The binder covers a patch of a phosphotransferase from Gammaproteobacteria where two strands and their connecting loop lie beside a helix. The strands offer backbone groups, valines and charged side chains, while the helix presents mostly leucine and alanine, along with a glutamine.

Target sequence: MCLWQRVVEADERRIALQAFDHVDAAHPLRHRDRLHAVHLAEYGAQAMAVHGGLLGQAAGLAPRPGLLVALRGVTLHRDRIDDLDGPLDGEAELLVDSDTGAQYAFVIRHAGDVIAEGRAAVIHP

The binder is a nanobody, starting from this sequence: QLQLVESGGGLVQAGGSMRLSCAASRNIHIVLNGWHRQAPGKQRELVAKIWTRGTGYADSVKGRFTISRDNTKNTVYLQMNSLKVEDTAVYYCAALSGANLETYWGQGTQVTVSS

This is the structural model for those sequences.
Amino acid sequence: MCLWQRVVEADERRIALQAFDHVDAAHPLRHRDRLHAVHLAEYGAQAMAVHGGLLGQAAGLAPRPGLLVALRGVTLHRDRIDDLDGPLDGEAELLVDSDTGAQYAFVIRHAGDVIAEGRAAVIHP
Amino acid sequence: QLQLVESGGGLVQAGGSMRLSCAASRNIHIVLNGWHRQAPGKQRELVAKIWTRGTGYADSVKGRFTISRDNTKNTVYLQMNSLKVEDTAVYYCAALSGANLETYWGQGTQVTVSS
């Protein structure tokens, strides 16, 4: 299940995305009518997964599963996100790319304000 | 539904040039276009790609082929120079939509390079 609905732009090192359904009462990650900000770590991880998928498609390779192995320096600037009117804006930047995995920095904003940031690493088994 | 139509293929002598075009049937947000080719008996391979910003090429065509995009015409181009017999293949364009992350393919256009 992909948390992001739109890729705004992308290149070999960077992706910008938007999500719109965090205010949706039927959002699958809601608990007791709230979407807790801890789930922004999953948004960050999925932003890098989407970018990795685009890189694979651009290279003509079959999609490969990525295994998230680390989250580092994750900072959340809110406690809930279901009450944020307007899109979530995500960015992921490729920091390290190797045959066996990748490392990204991610930032998530709402209305220009950073609401989460961190780094994530995946391996390709 | 987005449709991609390739044109510009045909027969060309080795050392010659050819320009392929790929027109999208409607204006949608595309974050990645690609040109792929498939020679007889071989697997389809990426030839060139163009992102929102930036391009990339297979080593076998680098310096000879150039991908470009005209957003006002919803068209992506492949300029092929210094053609070799090994470039003979069916060439396919691809487009990846940022709105739904789906990849669309054209029907293919034959390029034949004679010696």

Numbering runs sequentially along each chain, not by an antibody scheme, and residues belong to the binder unless marked as the target's. Every structure and binding outcome here is a computed estimate, presumably a reasonable one, and none is measured. Each step applies one or two changes to the running best and ranks the variant against it.

Step 1 puts isoleucine in place of Leu96, a CDR3 residue resting against Leu54 and Gln57 of the target helix. Grafting this change onto the starting design greatly improves its predicted grip. Ile96 keeps the same partners, but His29 now meets target Val8, and Leu101 reaches target Leu54 and forms a backbone hydrogen bond with target Gln57. Isoleucine branches closer to the backbone, which may settle the loop into a better fit. This variant becomes the running best.

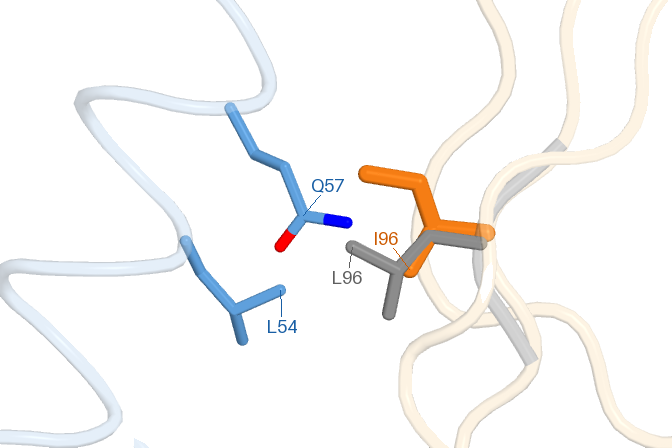
Isoleucine (orange) in place of Leu96 (gray), with target Leu54 and Gln57 in blue. Throughout, dashed lines are the polar contacts of just the one model drawn; the description keeps to bonds found in a majority of the models.

Step 2 puts aspartate in place of Asn100, a CDR3 residue with no lasting contact with the target. In this model, the change appears to leave the binder no better or worse at binding. Asp100 finds no partner either, so its charge presumably matters little. The running best stands.

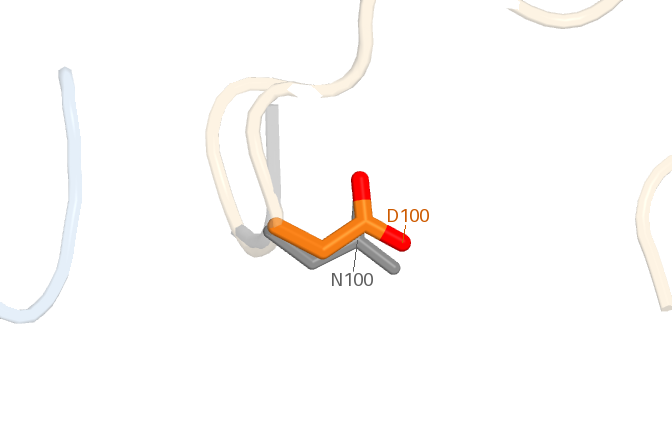
Aspartate in place of Asn100, with no target residue near enough to draw.

Step 3 combines asparagine in place of Thr52 with leucine in place of Thr103. In CDR2, Thr52 leans on target Glu9 and hydrogen-bonds to the backbone of target Ala10, partly through its own backbone. In CDR3, Thr103 hydrogen-bonds to target Gln57. The variant shows poorer predicted binding and is set aside. Asn52 still bonds to target Ala10, but no longer backbone to backbone. Leu103 only grazes target Gln57, and Leu101 loses its bond there too. Either change could be responsible.

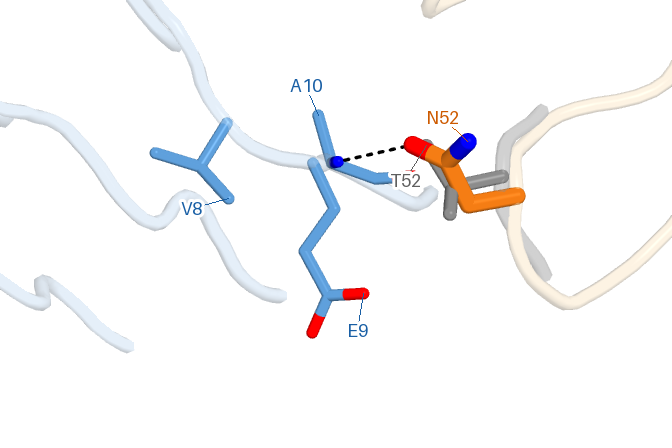
Asparagine in place of Thr52, beside target Val8, Glu9 and Ala10.

Step 4 tries serine in place of Thr52, at the same contact with target Glu9 and Ala10. Going by the prediction, this probably impairs binding, so threonine stays. Ser52 retains a hydrogen bond to target Ala10 but loses the backbone pairing and the contact with target Glu9. Gly98 and Leu101 also let go of target Val7. Serine lacks only a methyl group, which suggests that threonine's branched shape helps align the binder along the strand.

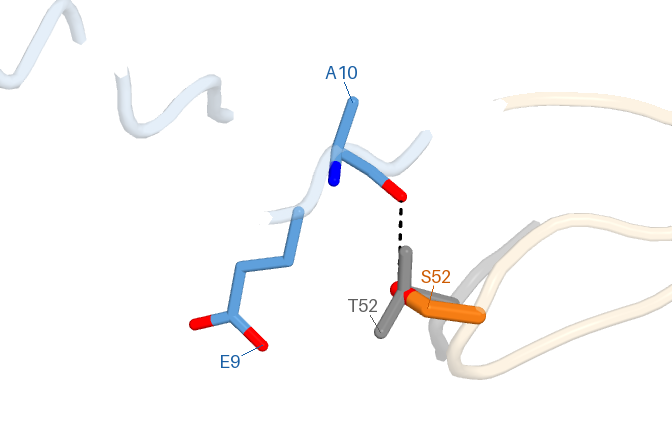
Serine in place of Thr52, with target Glu9 and Ala10.

In step 5, the binder is changed by tyrosine in place of Arg53, a CDR2 residue that forms a salt bridge with target Glu9 while lying near the like charge of target Arg14. What follows for predicted binding is a large impairment. Tyr53 merely brushes target Glu9, and the hydrogen bonds from Trp51 to target Glu12 and from Gly98 to target Val7 disappear. A neutral ring seems a poor substitute for a flexible cation beside this acidic stretch. Arginine stays.

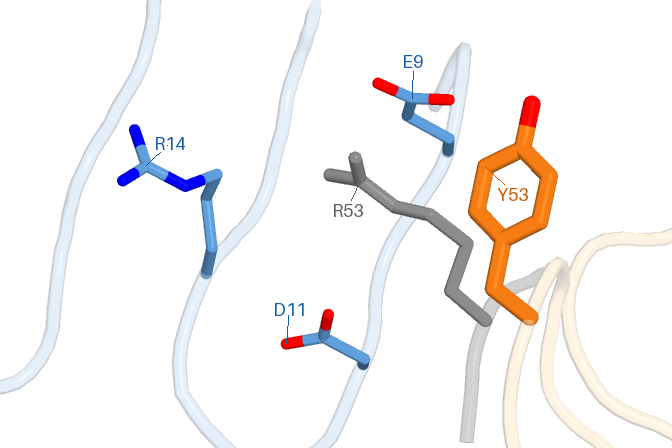
Tyrosine in place of Arg53, near target Glu9, Asp11 and Arg14.

Step 6 puts tryptophan in place of Gly98, where the CDR3 backbone hydrogen-bonds to the backbone of target Val7. Grafting it onto the running best sharply loosens the predicted grip, and it is dropped. The variant cannot be placed reliably on the target, so there are no new contacts to read. Such a close approach between backbones probably leaves no room for a large ring.

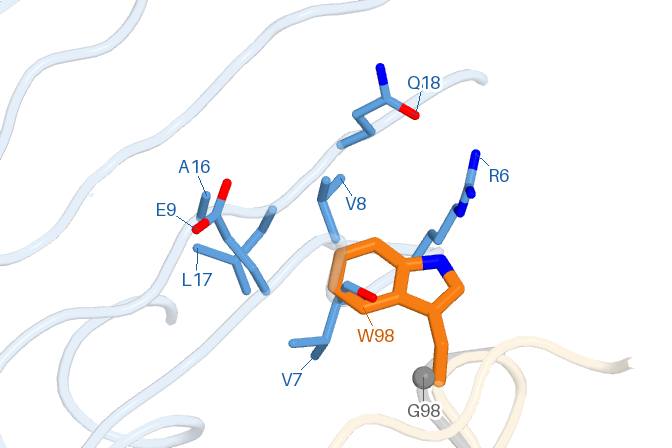
Tryptophan in place of Gly98, overlaid on the earlier design's pose near target Arg6, Val7, Val8 and Leu17.

Step 7 pairs histidine in place of Lys49 with glutamate in place of Leu101. Lys49, in CDR2, forms a salt bridge with Glu12 in the target loop. Leu101 lies against target Val7 and Leu54 and has a backbone bond to target Gln57. In this model, the pair appears to leave the binder far worse at binding, and neither is kept. His49 gives up the salt bridge to touch target Ala58 and bond to its backbone, while Glu101 sits against target Val7 and Val50. Both the lost ion pair and a charge among nonpolar groups could be costly.

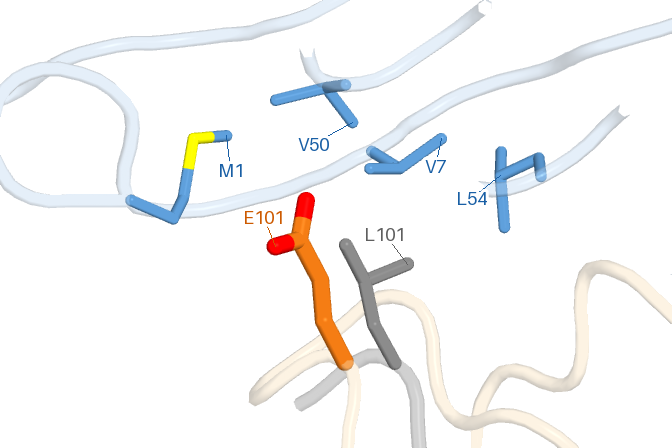
Glutamate in place of Leu101, among target Met1, Val7, Val50 and Leu54.

Step 8 puts phenylalanine in place of both His29 and Leu101. His29, in CDR1, hydrogen-bonds to the backbone of target Val7 and Val8, while Leu101 spans the target's strand and helix. The double variant shows poorer computed binding and is not kept. Phe29 only skims target Arg6. Phe101 meets target Cys2, Arg6 and Val7, leaving target Leu54. A phenyl ring cannot replace histidine's hydrogen bonds, a plausible cost, although the two changes are not separated.

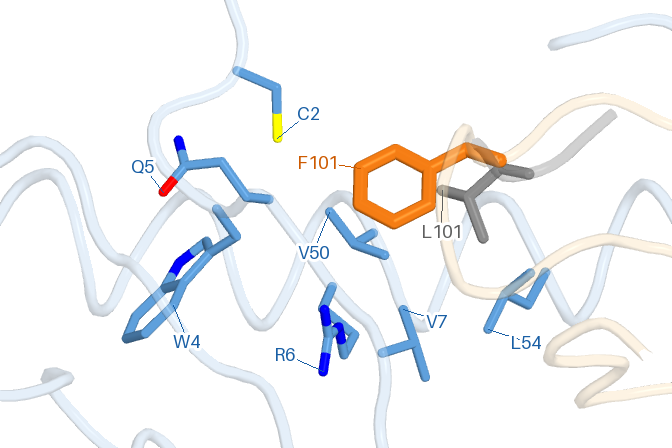
Phenylalanine in place of Leu101, with target residues including Cys2, Arg6, Val7 and Leu54.

Step 9 tries glutamine in place of Arg53, the salt-bridge partner of target Glu9. On the model's evidence, this probably impairs binding, and the running best stands. Gln53 makes only glancing contact with target Glu9, Ala10 and Asp11, and CDR3 loses its hold on target Val7. As with tyrosine, removing arginine seems to cost more than any relief from repulsion by target Arg14.

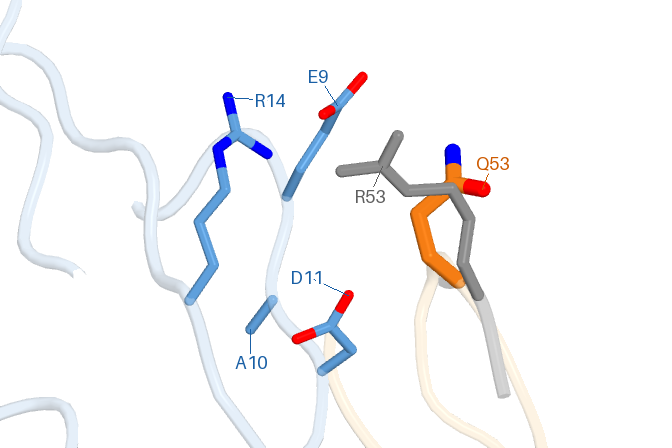
Glutamine in place of Arg53, near target Glu9, Ala10, Asp11 and Arg14.

In step 10, the binder is changed by phenylalanine in place of Gly98, the backbone partner of target Val7. What follows is a severe loss of predicted binding, so glycine stays. Again no dependable bound arrangement emerges. Two aromatic residues behaving alike point to a lack of space, though glycine's backbone flexibility may also count.

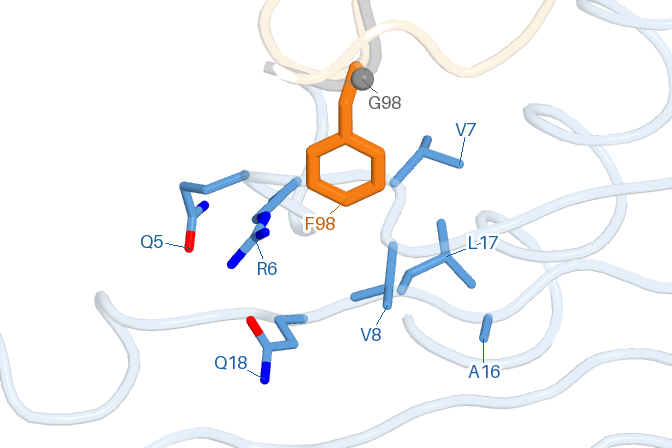
Phenylalanine in place of Gly98, overlaid on the earlier design's pose near target Gln5, Arg6, Val7 and Val8.

Step 11 puts tyrosine in place of Thr52, which touches target Glu9 and pairs with target Ala10. Grafting it onto the running best greatly loosens the modelled grip, and it is dropped. Tyr52 still touches target Glu9 but makes no hydrogen bond to target Ala10, and CDR3 slips from target Val7. Asparagine, serine and tyrosine all lose the backbone pairing, so threonine's particular shape appears to support it.

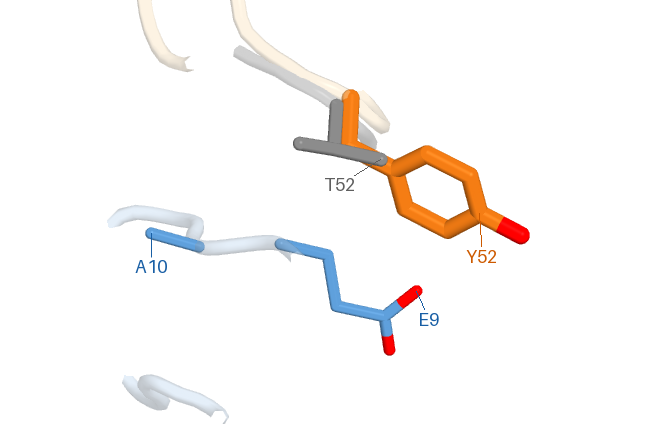
Tyrosine in place of Thr52, with target Glu9 and Ala10.

Step 12 puts aspartate in place of Ala99, a CDR3 residue in faint contact with target Gln5. In this model, the change appears to leave the binder better at binding. Asp99 forms a salt bridge with target Arg6, which His29 now touches too, although Thr52 loses a hydrogen bond to target Ala10. A polar group plausibly suits this spot better than a methyl, whether or not the charge itself is needed. Asp99 joins Ile96 in the running best.

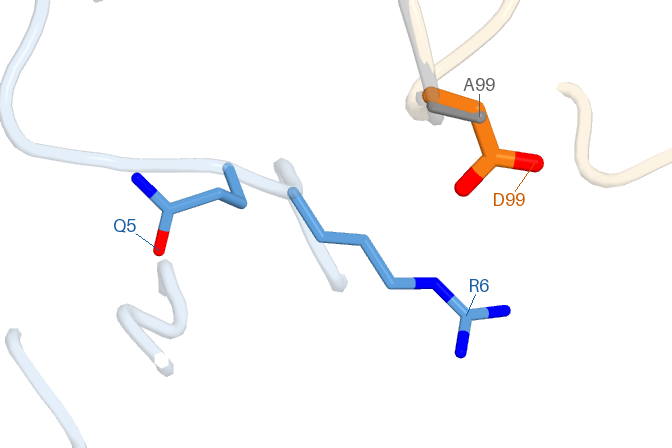
Aspartate in place of Ala99, beside target Gln5 and Arg6.

Step 13 puts glutamate in place of Trp51. This CDR2 ring lies between target Ala10, Asp11 and Glu12 on one side and target Leu54, Leu55 and Ala58 on the other, and hydrogen-bonds to that Glu12. The glutamate variant shows much poorer predicted binding and is discarded. Glu51 touches target Asp11 and bonds to the backbone of target Glu12, but loses the helix altogether. Lost nonpolar surface and a like charge beside target Glu12 are the likely causes.

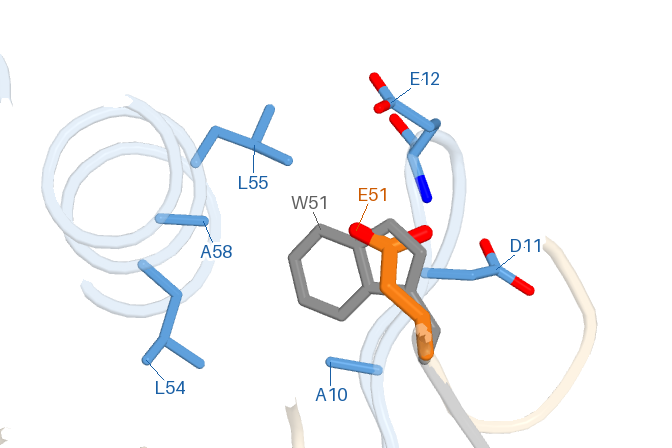
Glutamate in place of Trp51, among target Ala10, Asp11, Glu12, Leu54, Leu55 and Ala58.

Step 14 combines phenylalanine in place of Leu32, a CDR1 residue touching target Ala58, with aspartate in place of Ser97, a CDR3 residue with no regular partner on the target. Together they probably improve binding, as modelled. Phe32 stays on target Ala58, and Asp97 remains without a partner. Ile96 now reaches target Ala58 as well, and Thr52 has its full bonding to target Ala10 again. The benefit may come indirectly through loop positioning, and cannot be assigned to either change alone. Both enter the running best.

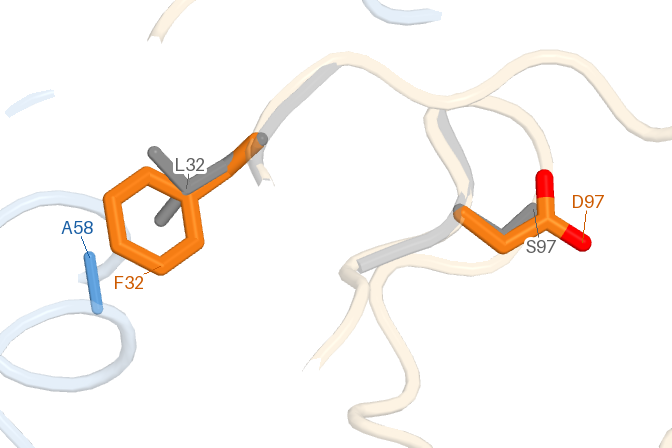
Phenylalanine in place of Leu32 and aspartate in place of Ser97, with target Ala58.

In step 15, the binder is changed by histidine in place of Arg53 and alanine in place of Gly98. In the running best, Arg53 lies near target Arg14 and no longer holds a steady salt bridge, while Gly98 still pairs with target Val7. What follows for predicted binding is impairment, so neither is kept. His53 only brushes target Glu9, Ala10 and Asp11. Ala98 preserves the backbone bond, but His29 and Asp99 sit less closely against target Arg6, and His29 loses its bond to target Val7. Even a methyl may crowd this strand, though the histidine could equally be at fault.

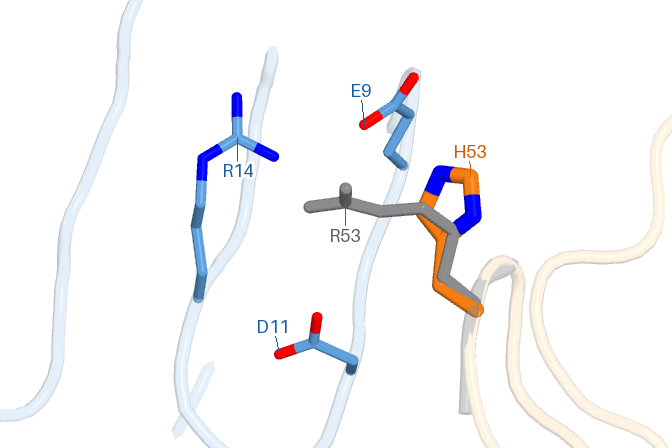
Histidine in place of Arg53, near target Glu9, Asp11 and Arg14.

Step 16 pairs leucine in place of Val31, a CDR1 contact of target Val7, with isoleucine in place of Trp51, which bridges the target's loop and helix. Grafting both onto the running best greatly loosens its predicted grip, and they are dropped. The model offers no trustworthy placement, so contacts cannot explain the result. Loss of the broad ring would agree with step 13, but Leu31 may contribute.

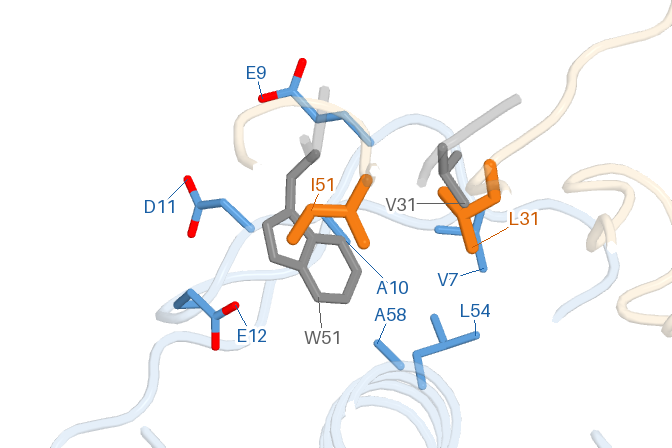
Isoleucine in place of Trp51 and leucine in place of Val31, with target residues including Val7, Glu12, Leu54 and Ala58.

Step 17 puts threonine in place of Asp99, the salt-bridge partner of target Arg6, and histidine in place of Glu102, which grazes target Gln57 from CDR3. In this model, the pair appears to leave binding about where it was, and the running best stands. Thr99 lightly touches target Met1, Gln5 and Arg6, and His102 stays marginal. The salt bridge may be dispensable when a small polar residue replaces it, unless His102 offsets its loss.

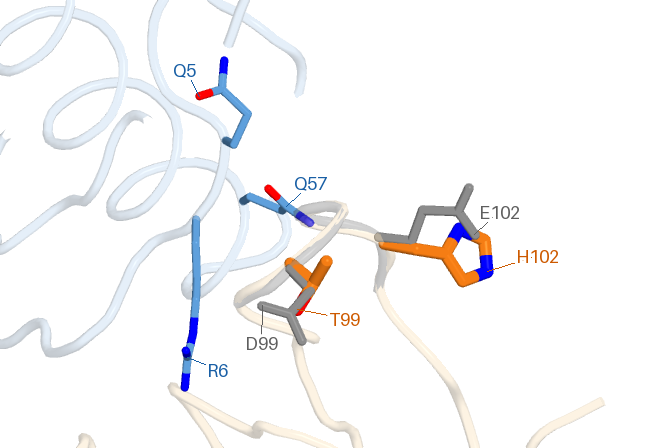
Threonine in place of Asp99 and histidine in place of Glu102, with target Gln5, Arg6 and Gln57.

Step 18 tries glutamate in place of Asp99, which lies against target Arg6 and pairs with its charge. The variant shows essentially unchanged predicted binding. Glu99 keeps both the contact and the salt bridge, so the flexible arginine presumably accommodates the extra length. Aspartate is retained.

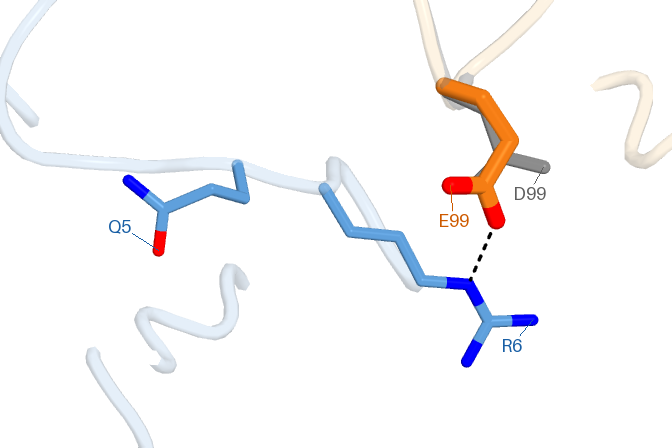
Glutamate in place of Asp99, beside target Gln5 and Arg6.

Step 19 combines phenylalanine in place of Val31, which rests on target Val7, with isoleucine in place of Asp99, which pairs with target Arg6. By the prediction, these probably impair binding, and neither is kept. Phe31 extends to target Ala10 and Leu54, but His29 loses its hydrogen bonds to the strand. Ile99 touches target Arg6 without a salt bridge. The added nonpolar contact seems not to repay the lost polar bonds, though each change's share is unknown.

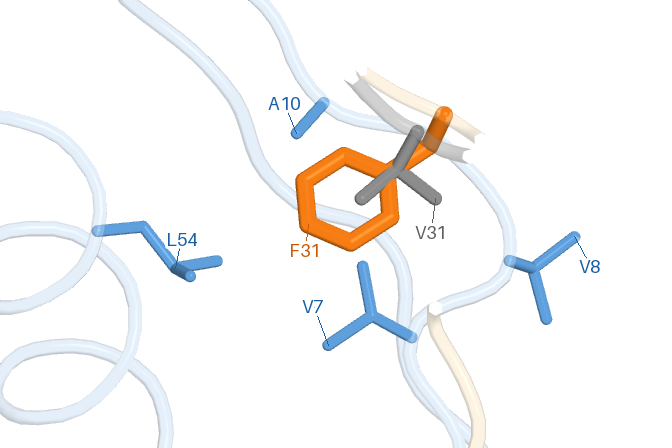
Phenylalanine in place of Val31, among target Val7, Val8, Ala10 and Leu54.

The best design of the series comes from step 14. It carries Phe32, Ile96, Asp97 and Asp99, has a confidently modelled interface, and is predicted to bind far better than the start.

Its sequence: QLQLVESGGGLVQAGGSMRLSCAASRNIHIVFNGWHRQAPGKQRELVAKIWTRGTGYADSVKGRFTISRDNTKNTVYLQMNSLKVEDTAVYYCAAIDGDNLETYWGQGTQVTVSS

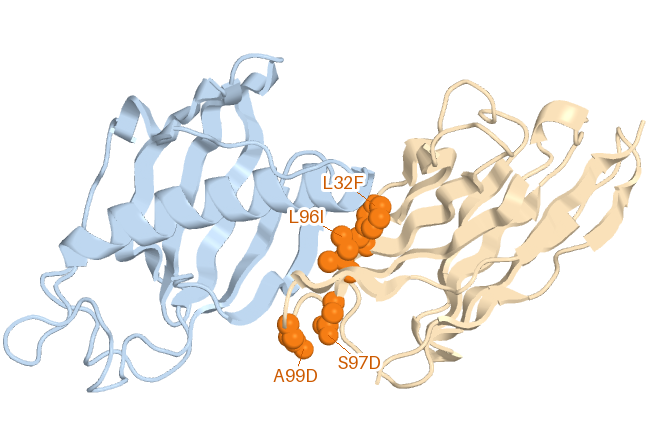
The whole final complex, with the target pale blue, the binder pale orange and the side chains that differ from the start as orange spheres.

Against this target, the predictions favor a binder that hydrogen-bonds along the exposed strand while covering the helix with nonpolar side chains. On the strand, that means His29 bonding to target Val7 and Val8, Gly98 pairing with target Val7, and a compact, branched Thr52 at target Ala10, with Val31 and Leu101 covering the side chain of target Val7. On the helix, they favor Ile96, the clearest single gain, and the broad ring of Trp51 reaching across to the target loop. Thr103 adds a hydrogen bond to target Gln57, and Phe32 is supported only together with Asp97.

Around this core, the predictions favor arginine at position 53, although its salt bridge is absent from the final model, and either acidic residue at position 99 beside target Arg6, where threonine may also serve. Lys49 pairs with target Glu12 but is never tested alone. They weigh against aromatic bulk at position 98, an acid at position 51 and every replacement tried for Thr52. Paired changes also suggest, less firmly, avoiding a charge at position 101 and anything that costs His29 its hydrogen bonds.